# Tuning a minibinder against a YbaB/EbfC protein

The target is a YbaB/EbfC DNA-binding family protein from *Gandjariella thermophila*.

Target sequence: MPSSGPDDMERQIDQWAAQVHDKARRYQELKEDLAAISSTATAANGAIKVTVGASGLLTNLELTEDVRTMRAHYLAAQIMDAIRKAQSTLGAQVTELMQQRVGEDTQSIAVVAANYARQFPQPDEQDEGRVADNDGILDSLRGSATRRSP

Starting binder: MIKEKIEKLFKEAERYRRIAIEISELFDEYNKEDFGVFRVIARYETDEVKKRFSKFLKEDEEEEEE

All structures and binding changes here are computed predictions, not laboratory measurements.

## 1. Position 16

True or false: changing Y to W at position 16 weakens predicted binding. False; it is roughly equal. Both rings, on the binder's first helix, lie against target K23, A24 and Y27, and W also reaches V20, to no evident benefit. The starting binder remains the template, the best design so far.

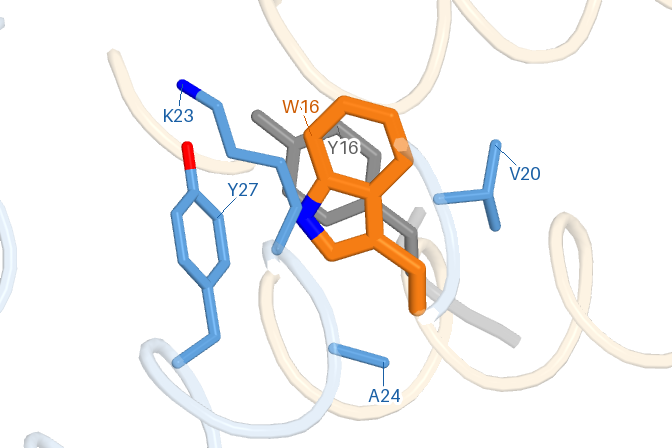
Y to W at position 16 beside target V20, K23, A24 and Y27, with the old side chain gray, the new orange and the target blue. These views use one predicted model apiece and draw its polar contacts as dashes; the text goes by what most predictions agree on, which may be fewer bonds.

## 2. Positions 1, 34 and 56

Do M to T at position 1, D to L at 34 and F to M at 56 improve predicted affinity? No, it is poorer, so the template stays. On the second helix, L34 adds contacts with target S55 and Y116 but hydrogen-bonds to N115 only through backbone. Position 56 still meets target M9, and position 1 makes no lasting contact. No single cause stands out.

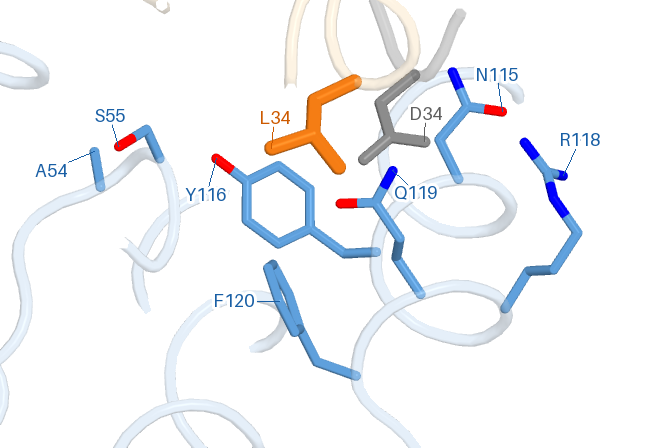
D to L at position 34, near target S55, N115 and Y116.

## 3. Position 10

How does F to E at position 10 fare? It is predicted to fare worse and is dropped. Neither side chain steadily touches the target, yet binder F35 loses target L34 and V94. The ring may support the binder's own fold.

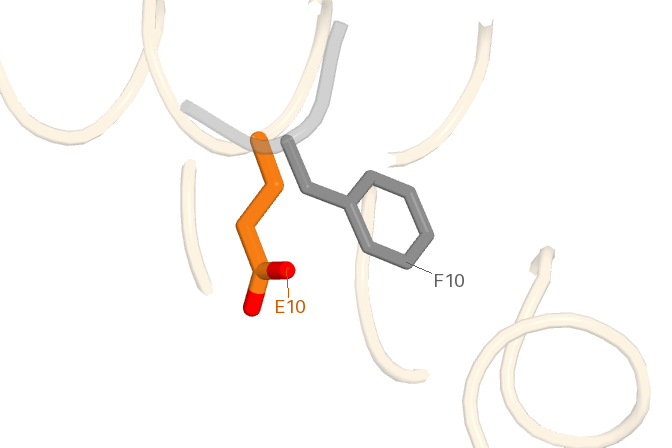
F to E at position 10, with no target residue close enough to draw.

## 4. Positions 9, 22, 23 and 38

Can you make L to M at position 9, E to V at 22, I to P at 23 and F to I at 38 without losing binding? No, predicted binding drops sharply, and no reliable complex emerges. The template, which stays, uses I23 against target Y27 and K31. Proline could disrupt that helix, though the other mutations may contribute.

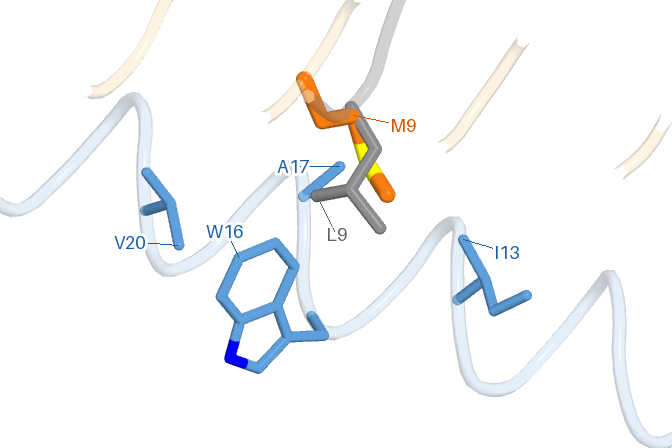
L to M at position 9, near target I13, W16, A17 and V20.

## 5. Positions 5, 15, 33 and 34

What happens to recognition with K to E at position 5, R to H at 15, E to D at 33 and D to K at 34? Predicted recognition suffers badly, leaving the binder's placement uncertain and the template unchanged. Binder K5 lies against target E10 and forms a salt bridge with D14, so reversing its charge plausibly brings repulsion, although that mutation is not isolated.

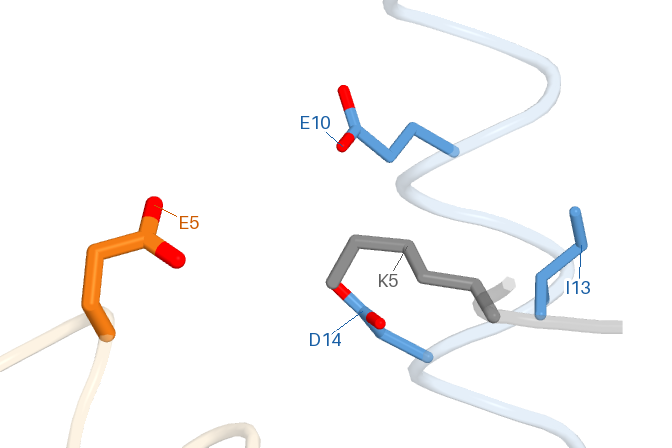
K to E at position 5, overlaid on the earlier pose, near target E10, I13 and D14.

## 6. Positions 5, 19 and 45

True or false: K to N at position 5, I to L at 19 and E to L at 45 weaken predicted binding. True, greatly, and the mutant, lacking a dependable pose, is discarded. It removes the charges paired with target D14 and K23 and reshapes position 19, which rests on target A24, Y27 and Q28. Any of these could matter.

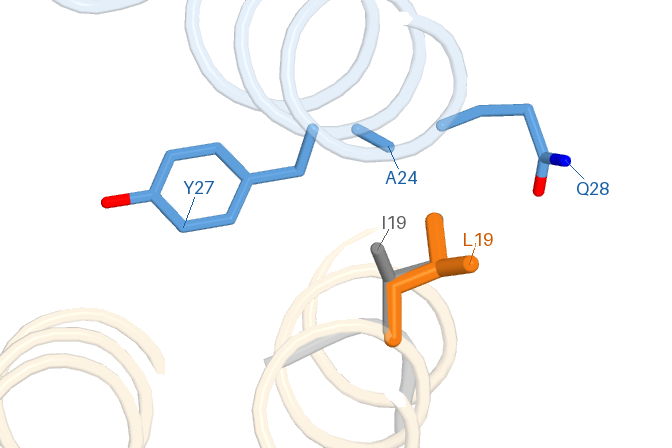
I to L at position 19, near target A24, Y27 and Q28.

## 7. Positions 5, 26, 38 and 59

Do K to R at position 5, L to I at 26, F to V at 38 and E to A at 59 raise predicted affinity? Yes, and this mutant becomes the template. R5 forms salt bridges with both target E10 and D14 and lies against I13. Its broad charged tip may drive the gain, but four mutations share the credit. V38 keeps target Y27 while giving up M98, V102 and S108; I26 only grazes the target, and A59 has no stable contact.

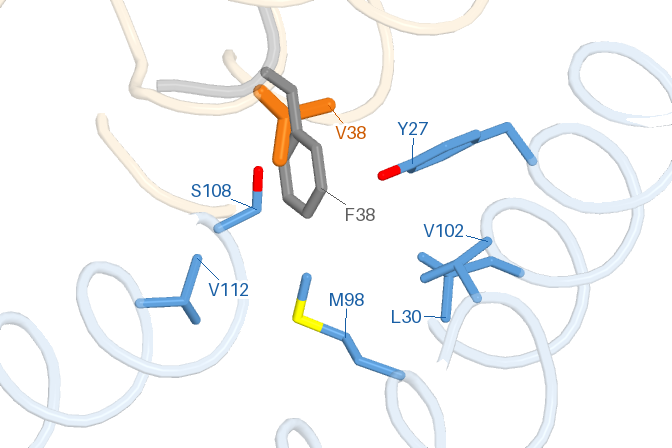
F to V at position 38, near target Y27, M98, V102 and S108.

## 8. Positions 22, 30 and 37

How do E to D at position 22, Y to A at 30 and V to P at 37 fare? Far worse in the prediction, so the template stays. D22 preserves the salt bridge to target K31. Loop position 30 trades target L57 for S55, Y116 and F120, while P37 keeps target V111 but loses S108. A shifted loop or a proline-strained second helix could be responsible.

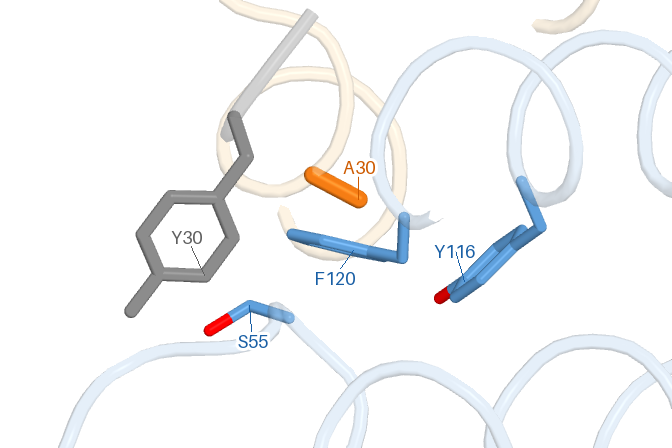
Y to A at position 30, with the old binder overlaid on the new pose, near target S55, Y116 and F120.

## 9. Position 53

Can you make F to L at position 53 without losing binding? No, binding is expected to fall steeply, and F stays. The ring, on the second helix, covers target M9, I13 and W16. Leucine misses M9, and neighboring binder V49 loses target W16, suggesting that this hydrophobic patch needs the larger, aromatic side chain.

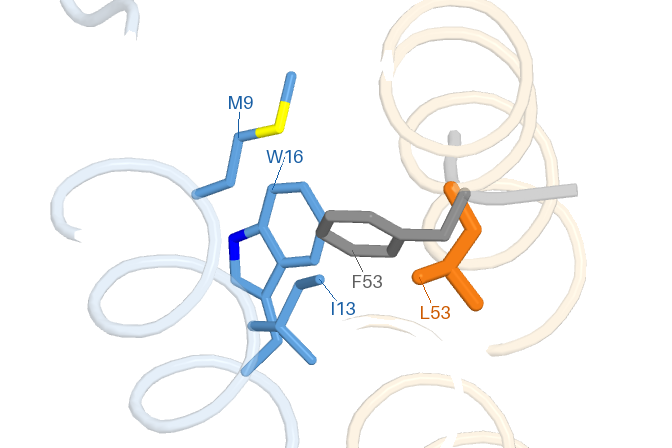
F to L at position 53, near target M9, I13 and W16.

## 10. Position 9

What does L to D at position 9 do to recognition? Modelled recognition suffers severely, with no convincing placement, so L stays. It nestles among target I13, W16, A17 and V20, where a carboxylate would probably shed water without finding a compensating partner.

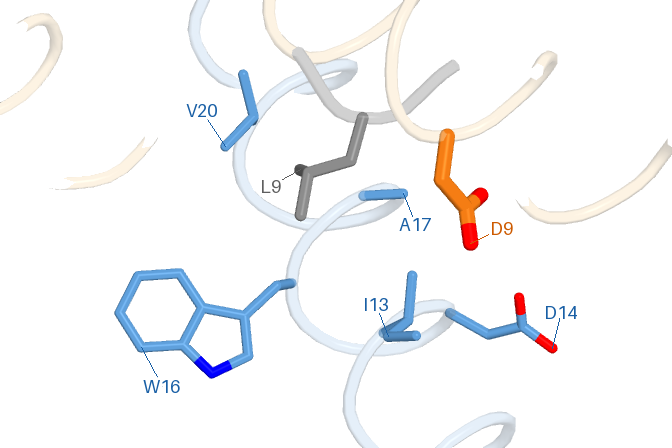
L to D at position 9, overlaid on the earlier pose, near target I13, W16, A17 and V20.

## 11. Position 26

True or false: I to Q at position 26 weakens predicted binding. False; it is tighter, and this mutant becomes the template. At the end of the first helix, I brushes target L34, A54 and S55, while Q brushes K31 and S55. Binder F27 gains target K31 and A35, and binder E29 gains S55, so the benefit may come through the adjoining loop.

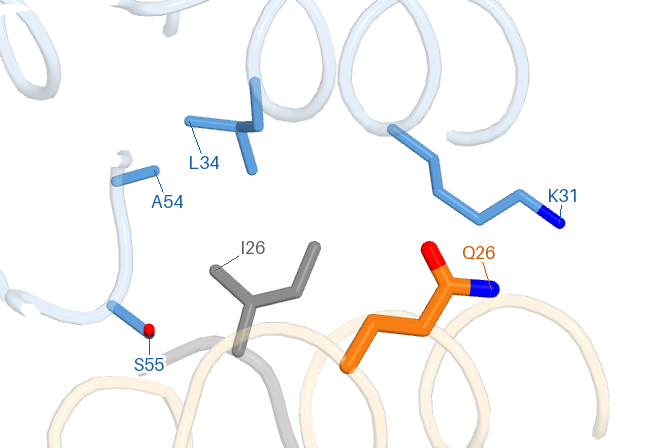
I to Q at position 26, near target K31, L34, A54 and S55.

## 12. Position 22

Does E to M at position 22 improve predicted affinity? No, it is about equal, and E stays. Methionine replaces the salt bridge to target K31 with packing against that lysine, so the charge pair appears dispensable.

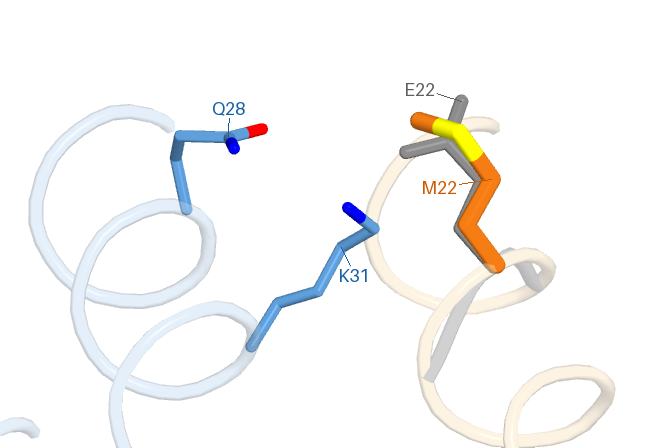
E to M at position 22, near target Q28 and K31.

## 13. Positions 23, 29, 35 and 52

How do I to W at position 23, E to D at 29, F to M at 35 and R to N at 52 fare? Far worse by prediction, with no trustworthy pose, so the template stays. W may crowd target Y27 and K31, and M may fit less well among target L34, V94, V112 and Y116. The shorter D29 and N52 might also miss target S55 and W16, respectively.

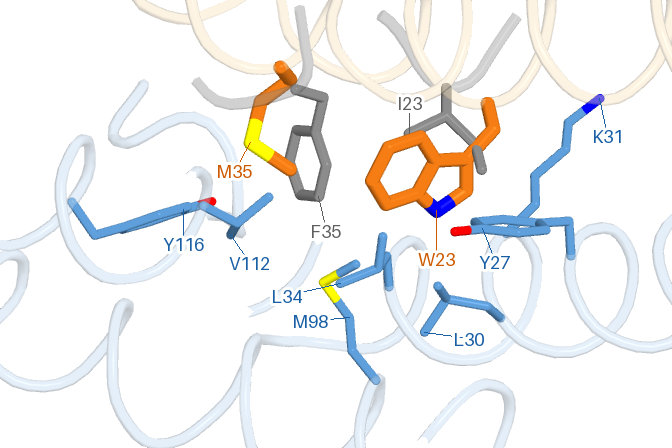
I to W at position 23 and F to M at 35, near target Y27, K31, L34, V112 and Y116.

## 14. Positions 16, 34 and 35

Can you make Y to I at position 16, D to Q at 34 and F to L at 35 without losing binding? No, predicted binding plunges and the complex is uncertain, so the template stays. Two rings disappear, one facing target Y27 and one facing Y116. Lost aromatic packing is plausible, but cannot be separated from the mutation beside target N115.

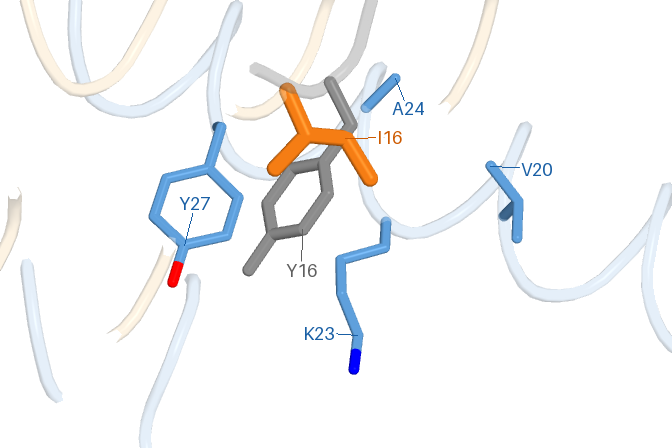
Y to I at position 16, near target V20, K23, A24 and Y27.

## 15. Positions 13, 49 and 56

How do A to L at position 13, V to L at 49 and F to V at 56 affect recognition? Predicted recognition improves, making this mutant the template. L13 rests against target V20, which alanine scarcely reaches, while L49 keeps target W16 and V56 keeps M9. The leucines may cover this hydrophobic stretch more fully, though neither is tested alone.

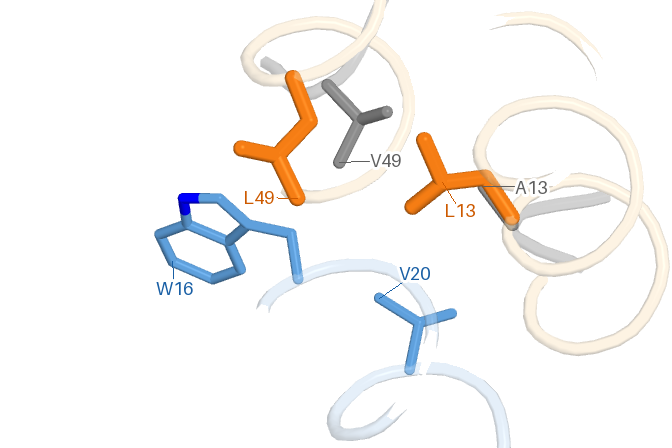
V to L at position 49 and A to L at 13, near target W16 and V20.

## 16. Positions 20, 28 and 60

True or false: A to S at position 20, D to G at 28 and D to Y at 60 weaken predicted binding. False; it is roughly equal, and the template stays. Positions 20 and 28 have no persistent target contact, and Y60 merely skims target M9.

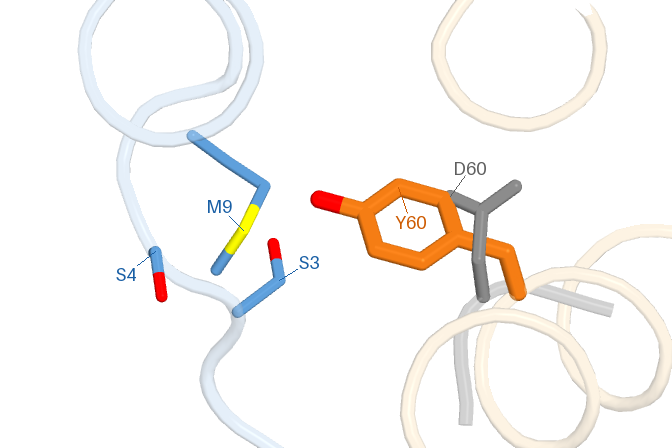
D to Y at position 60, near target S3, S4 and M9.

## What the predictions favor

The best design is mutant 15, which carries forward the mutations of mutants 7 and 11 and is predicted to bind far better than the starting binder.

Final binder: MIKERIEKLFKELERYRRIAIEISEQFDEYNKEDFGVVRVIARYETDELKKRFSKVLKADEEEEEE

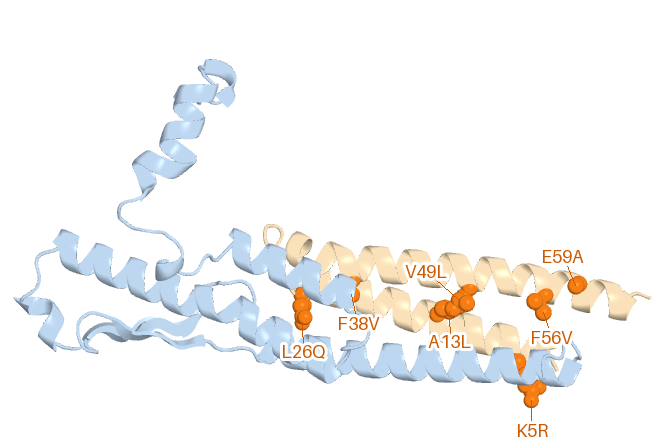
The final complex, with the target pale blue, the binder pale orange and side chains that differ from the start as orange spheres.

The predictions favor hydrophobic coverage of target I13, W16, A17 and V20. Binder L9 and F53 have the clearest support, since a charge at 9 or a leucine at 53 is very costly on its own. Keep F10 too, despite its lack of direct contact, and prefer polar Q to I at 26.

Combined mutations give weaker evidence for R5 facing target E10 and D14, leucines at 13 and 49, an aromatic at 16, I19 and I23 against target Y27, D34 beside target N115, and F35 against target L34, V94, V112 and Y116. Position 22 accepts E or M. Avoid helix prolines, losing the positive charge at 5, and removing the rings at 16 and 35, since each appears only in mutants predicted to bind far worse.